# Mutating a minibinder against a Haemophilus influenzae LuxR-type domain

The target was the LuxR-type helix-turn-helix domain of a nitrate/nitrite response regulator homolog from Haemophilus influenzae.

Target sequence: EDNPLDSLTDREMGVLRQIATGLSNKQIAAQLFISEETVKVHIRNLLRKLNVHSRVAATVLFFEQN

Starting minibinder, 88 residues: MSALIRMFLSLSYKEQIIILVELMKKRNKFSKKELVDWLLDDFEDYLEERGKKADKKVRKEFRKAAKAFVKGDISLDTFADFLESLLQ

Predicted structure:
């Protein structure tokens, strides 16, 4: 089966990786030196690409592939 | 993709949250506060995808219920009913 994570940009994958380690949007923003709004944009985009509705589901996909 | 993952992805949002919280509690990696903050972020994203927004009151109620659930003060069923009521 195709790996759904292959559709993500490097930044989107970086954000997803940090979500999967348990970081909040505020913590991710601090780590990446971007705004919380920018983090939310990346999350919205990655959820759309993965065809899931929440970071919970995205995290499970991440764990399955990694 | 495994059959287990496909089944998980077909579950409702509240069912997915419950399963993830139970997995996270077993791993004992996150403080209860960190888990509650993470869940709140997820809930807000979930609502925004549906064209809704969690106002201050909804955020307060979610945080209170999530804290109680993570602490074990309320049952899975009670938390699931609460989530259902917020999604209406």
């Amino acid at each position: 089966e195709d790996n759904p994570l292959d559709s993500l940009t490097d930044r989107e994958m970086g954000v997803l990786r940090q979500i999967a380690t348990g970081l909040s949007n505020k913590q991710i923003a601090a780590q990446l030196f971007i705004s919380e709004e920018t983090v939310k944009v990346h999350i919205r985009n990655l959820l759309r690409k993965l065809n899931v509705h929440s970071r919970v589901a995205a995290t499970v996909l991440f764990f399955e592939q990694n | 993709m495994s059959a287990l993952i496909r089944m998980f992805l077909s579950l409702s949002y509240k069912e997915q949250i419950i399963i993830l919280v139970e997995l996270m509690k077993k791993r004992n990696k996150f403080s209860k506060k960190e888990l509650v903050d993470w869940l709140l972020d997820d809930f807000e994203d979930y609502l925004e995808e549906r064209g809704k927004k969690a106002d201050k009151k909804v955020r307060k109620e979610f945080r209170k219920a999530a804290k109680a659930f993570v602490k074990g003060d309320i049952s899975l069923d009670t938390f699931a009913d609460f989530l259902e009521s917020l999604l209406q």

The site included a nonpolar helical surface around target V56, A57 and V60, a stretch from I19 to N25, and the polar side chains of R44, H53 and R55. All structures and binding outcomes here were computed, not measured.

## W38F

Binder W38, in helix 3, lay against target I19, G22, L23, R55 and V56 and hydrogen-bonded to the I19 backbone. Binding after W38F was predicted to be stronger, and the mutation was kept.

F38 retained I19, R55 and V56, while helix 1 picked up target L61. The smaller ring may have let the binder settle more comfortably, outweighing the lost hydrogen bond.

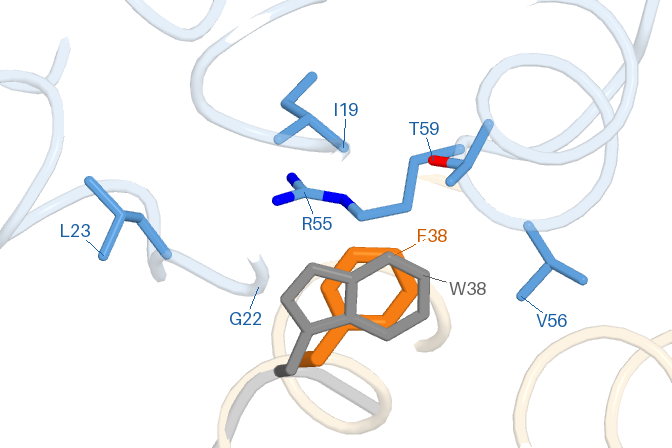
W38F beside target I19, R55 and V56, with the old side chain gray, the new one orange and target residues blue. In every panel, a dashed line is a polar contact in that particular model; a bond that most other predictions lack is treated as absent in the text.

## Y13F

Binder Y13, in helix 2, touched target S54 and V56. With Y13F in place, the binder plausibly bound far worse in the prediction.

No reliable pose emerged. The missing hydroxyl may have suited the polar surroundings of S54, although no hydrogen bond had been seen.

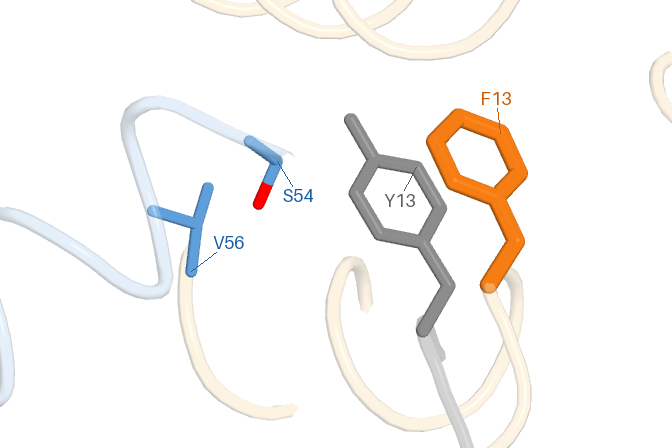
Y13F with target S54 and V56.

## D41E

Binder D41, in helix 3, touched target N25 and hydrogen-bonded to its backbone. With D41E, the modelled binder may well have bound less avidly.

Its placement was uncertain. The longer acid perhaps fitted poorly among the neighbors it had in this design.

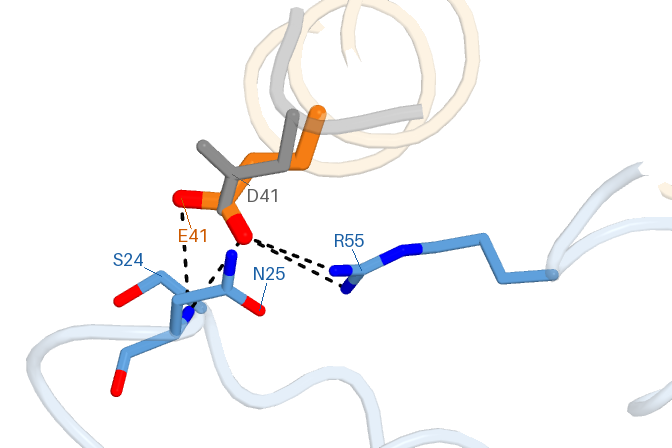
D41E with target S24, N25 and R55.

## F30M

Binder F30, in the loop between helices 2 and 3, rested on target G22. If F30M was made, predicted binding was likely to be poorer.

The mutant could not be placed confidently. A flat ring probably covers the exposed backbone at a glycine better than flexible methionine does.

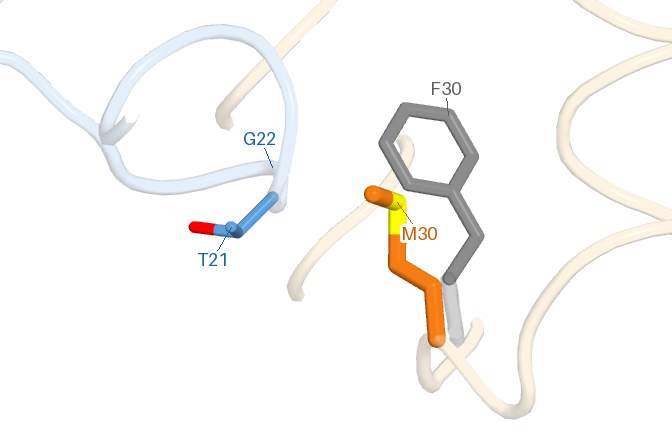
F30M with target T21 and G22.

## L23I

Binder L23, in helix 2, leaned on target V60 and F63. On the prediction, I'd call L23I a loser for binding.

I23 had no lasting target contact, and binder L20 lost target T59. Leucine's shape apparently reached this patch better than an isomer branched near the backbone.

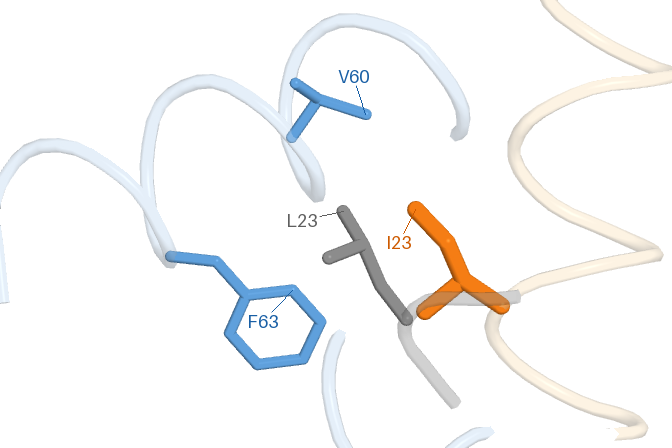
Binder L23I with target V60 and F63.

## R27W

Binder R27, in helix 2, lay against target F63. The R27W mutant's predicted affinity decreased.

No dependable complex formed. A rigid indole may have fitted beside F63 less easily than arginine's flexible chain.

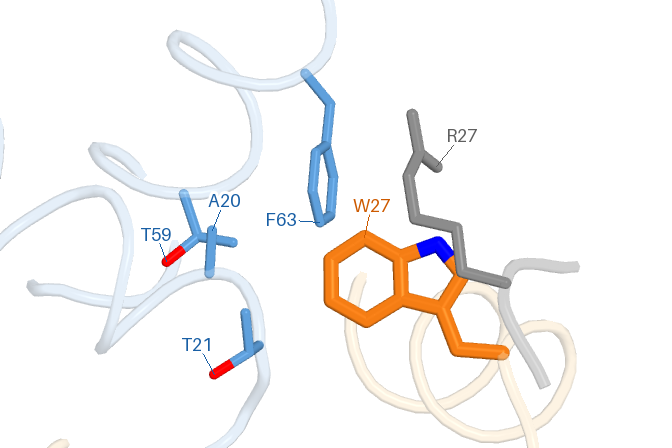
R27W laid onto the earlier design's pose, with target A20, T21, T59 and F63.

## F8M

Binder F8, in helix 1, covered target A57 and V60. Binding after F8M was predicted to be much weaker.

The pose became uncertain, suggesting that these small nonpolar residues needed a broad ring over them.

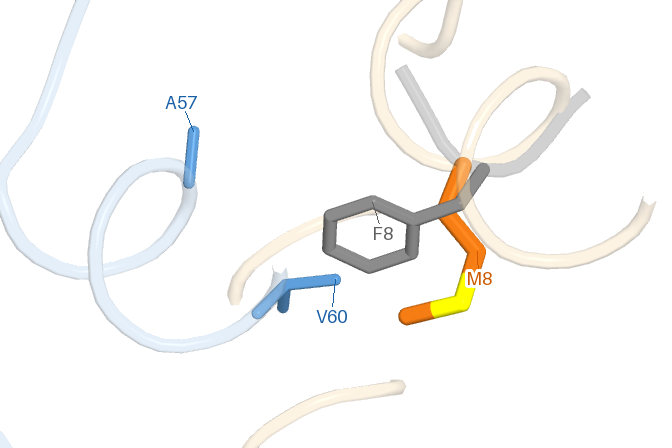
F8M with target A57 and V60.

## K29Y

Binder loop residue K29 only grazed target T21. With K29Y in place, the modelled binder plausibly bound worse.

No convincing pose was found, and the faint original contact did not explain why.

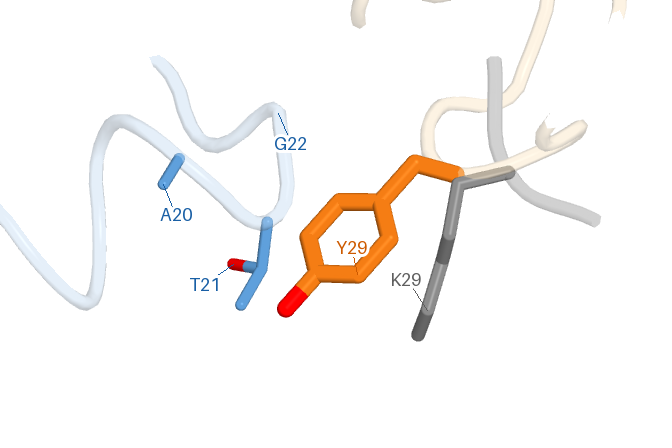
K29Y laid onto the earlier design's pose, with target A20, T21 and G22.

## L23F, D41E and E49S

Binder L23 touched target V60 and F63, D41 held the N25 backbone, and E49, in helix 3, brushed R44. With all three mutations, the modelled binder may well have bound less avidly.

E41 kept the hydrogen bond and added a salt bridge to target R55, and S49 met H53. F23 lost steady contact, as I23 had. That loss may have outweighed the gains, but blame could not be apportioned.

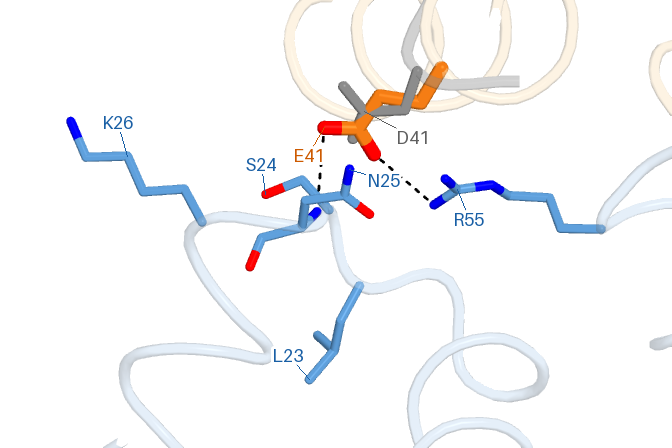
D41E with target L23, S24, N25, K26 and R55.

## Q16A

Binder Q16, in helix 2, lightly touched target S54, V56 and A57. If Q16A was made, predicted binding was likely to be far poorer.

The mutant had no trustworthy pose. Glutamine may have filled space or supported its neighbors, since its light contacts hardly explained such a drop.

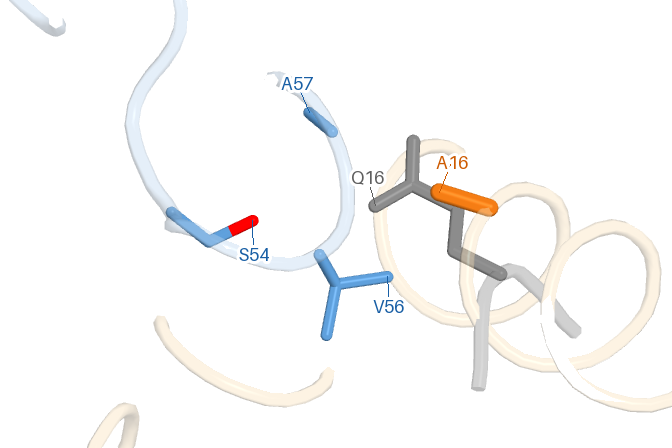
Q16A with target S54, V56 and A57.

## I17V, E34Q and D42G

Binder I17, in helix 2, touched target V56. In helix 3, E34 had no regular partner, while D42 met S54 and R55 and hydrogen-bonded to the R55 backbone. I'd call this trio a predicted winner, and it became the best design so far.

V17 kept V56, Q34 reached G22, and G42 only skimmed S54, R55 and V56. Binder F30 gained target A20 and T21, and F38 gained T59. Smaller side chains may have allowed a closer approach, though this mutant alone could not divide the credit.

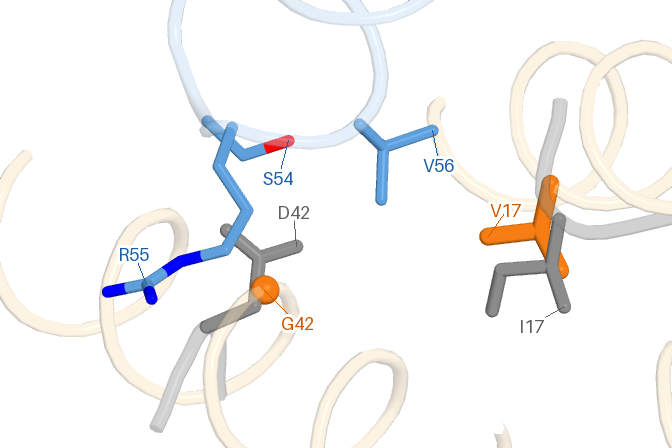
D42G and I17V with target S54, R55 and V56.

## V17I

Binder V17 sat against target V56, and this mutation restored the original isoleucine. The V17I mutant's predicted affinity decreased sharply.

I17 still touched V56, but binder Q34 lost target G22. The reversal showed that valine mattered in this background, perhaps because one extra carbon held the binder away.

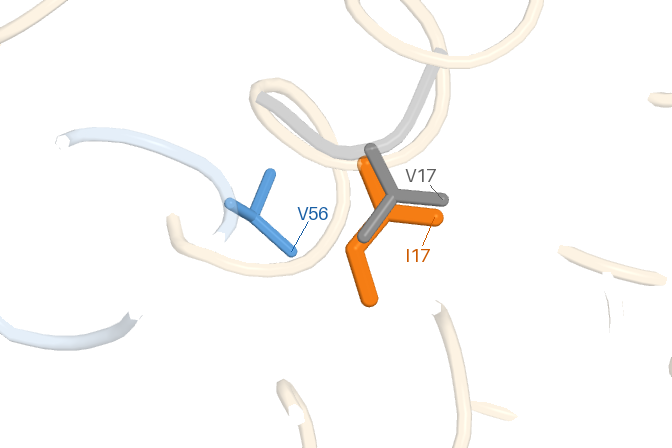
V17I with target V56.

## D41E with V17, Q34 and G42 present

Binder D41 now formed a salt bridge with target R55 but no longer held N25. Binding after D41E was predicted to be much stronger, and the mutation was carried forward.

E41 kept the salt bridge, touched S24 and N25, and hydrogen-bonded to the N25 backbone. Its extra length apparently served both partners. Since the same mutation had lost earlier, its value seemed to depend on the surrounding residues, possibly the neighboring G42.

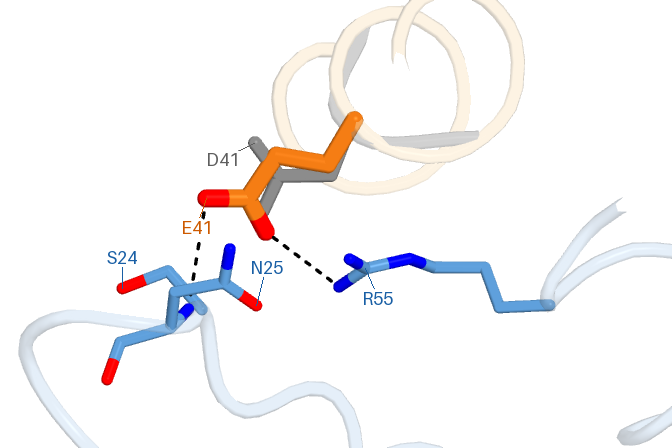
D41E with target S24, N25 and R55.

## R27L, F30M and E41Y

Binder R27 touched target F63 and hydrogen-bonded to its backbone, F30 covered A20 through G22, and E41 linked N25 and R55. With these three replaced, the binder plausibly bound far worse in the prediction.

L27 lost steady contact and M30 kept only G22. Y41 touched target L23, S24 and R55 without the salt bridge or hydrogen bond. Any of these losses could have contributed.

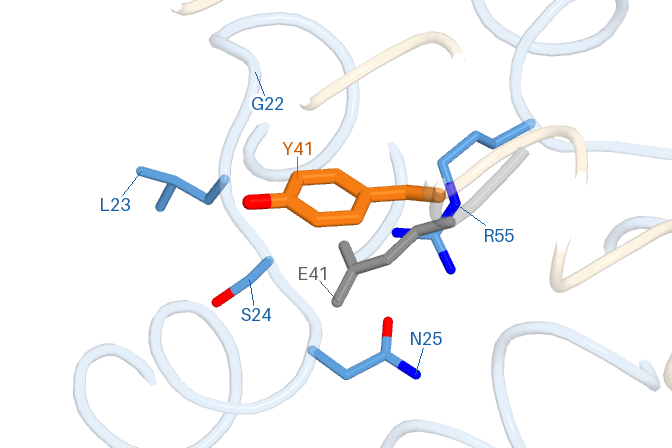
E41Y with target G22, L23, S24, N25 and R55.

## F30R

Binder F30 lay across target A20, T21 and G22. With F30R, the modelled binder may well have bound far less avidly.

No reliable pose remained. Like methionine, arginine lacks a ring, and its charge probably suited this uncharged patch poorly.

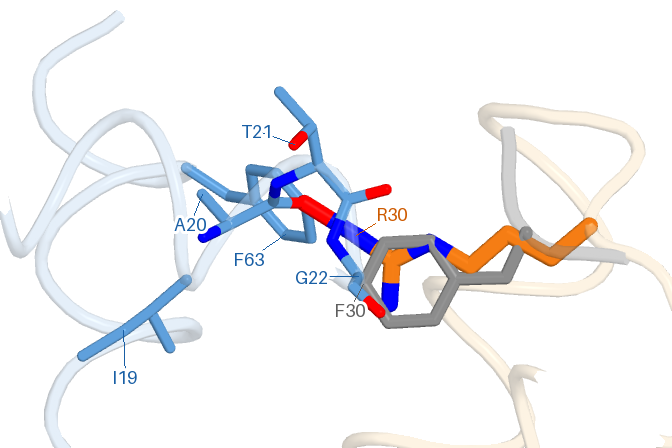
F30R with target I19, A20, T21, G22 and F63.

## I5Y, F38Q and E41H

Binder I5, in helix 1, touched target L61, F38 met I19, R55, V56 and T59, and E41 engaged S24, N25 and R55. If all three mutations were made, predicted binding was likely to be much poorer.

The binder could not be positioned with confidence. Losing both a nonpolar anchor and the acid facing R55 was a plausible cause, but no mutation was isolated.

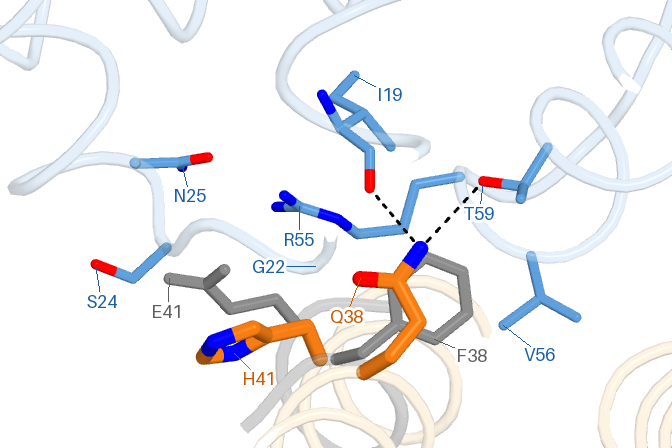
F38Q and E41H with target I19, N25, R55, V56 and T59.

## M1L, Q34K and F38L

Binder M1, at the N-terminus, grazed target D2, Q34 hydrogen-bonded to the G22 backbone, and F38 sat among I19, R55, V56 and T59. I'd call this set a heavy predicted loser.

L1 had no stable partner, K34 only brushed T21 and G22, and L38 kept just R55. Leucine may have underfilled the ring's space, although the lost hydrogen bond could also have mattered.

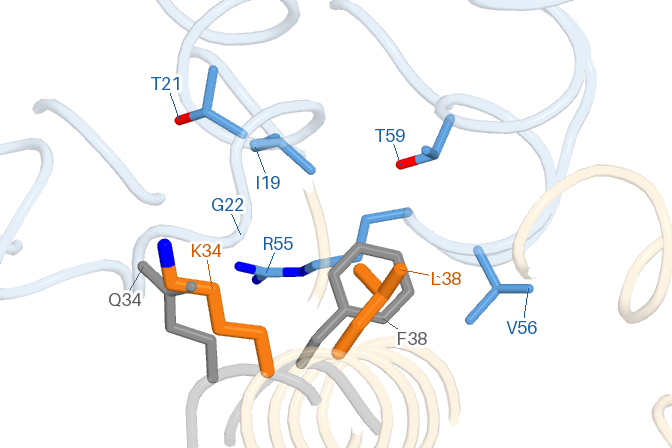
F38L and Q34K with target I19, G22, R55, V56 and T59.

## E49S

Binder E49 rested against target H53. The E49S mutant's predicted affinity increased, making it the best design so far.

S49 kept that contact and added a hydrogen bond to H53. A short hydroxyl side chain probably matched the spacing better. Its earlier loss had come alongside L23F and D41E in a different background.

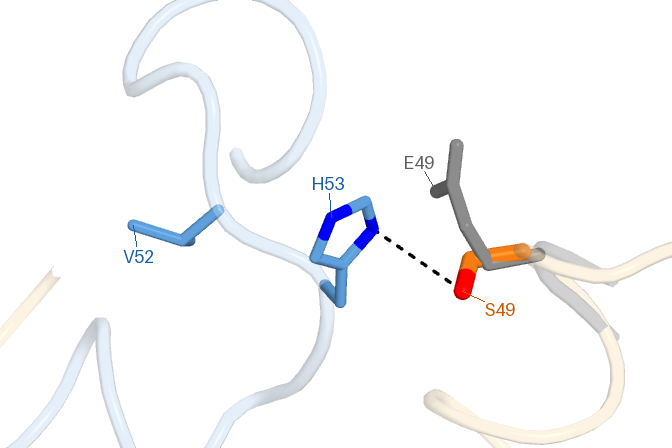
E49S with target V52 and H53.

## L9S

Binder L9, in helix 1, lightly touched target V52, A57 and L61. Binding after L9S was predicted to be weaker.

S9 met target N51, and its backbone hydrogen-bonded to H53. However, binder I5 lost target E64, V17 lost V56, and L20 lost T59. The binder seemed to have shifted, trading nonpolar packing for a peripheral polar contact.

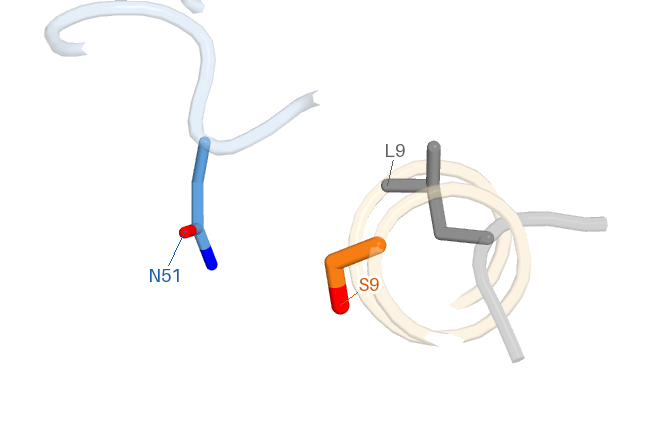
L9S with target N51, the old binder laid onto the new pose.

## The final design and what the target wants

The best design overall carried I17V, E34Q, W38F, D41E, D42G and E49S. It was predicted to bind far better than the start, with a confidently modelled interface.

Final sequence: MSALIRMFLSLSYKEQVIILVELMKKRNKFSKKQLVDFLLEGFEDYLESRGKKADKKVRKEFRKAAKAFVKGDISLDTFADFLESLLQ

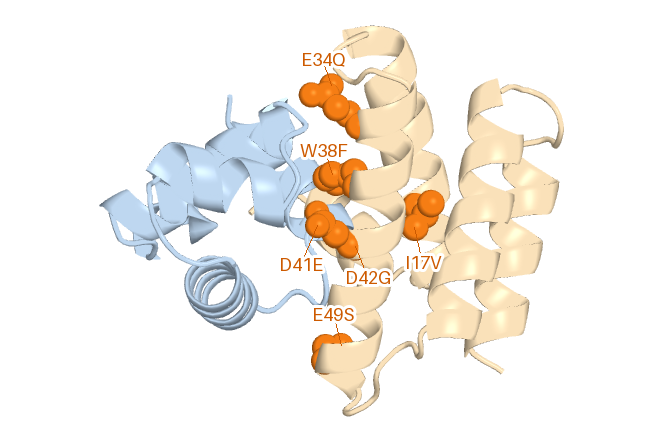
The final complex, with the target pale blue, the binder pale orange and side chains that differ from the start as orange spheres.

The predictions favored closely fitted nonpolar packing. Phenylalanine suited binder position 8 over target A57 and V60, position 30 over A20 through G22, and position 38 among I19, R55, V56 and T59. Binder Y13 and the small V17 flanked target V56, with L20 alongside and L23 reaching V60 and F63.

Around that packing, the predictions favored polar side chains of the right length: binder E41 between target N25 and R55, S49 at H53, and R27 at the F63 backbone. Q34 and G42 belonged to the favored combination but were never tested alone, and E41 helped only once they and V17 were present. Binder D45 and E48 formed salt bridges with target R55 and R44 but were not varied.

The predictions disfavored replacing the three phenylalanines with non-aromatic residues, enlarging binder V17, reshaping L23 or removing the Y13 hydroxyl. They also argued against treating lightly contacting binder residues such as L9, Q16 and K29 as free to change.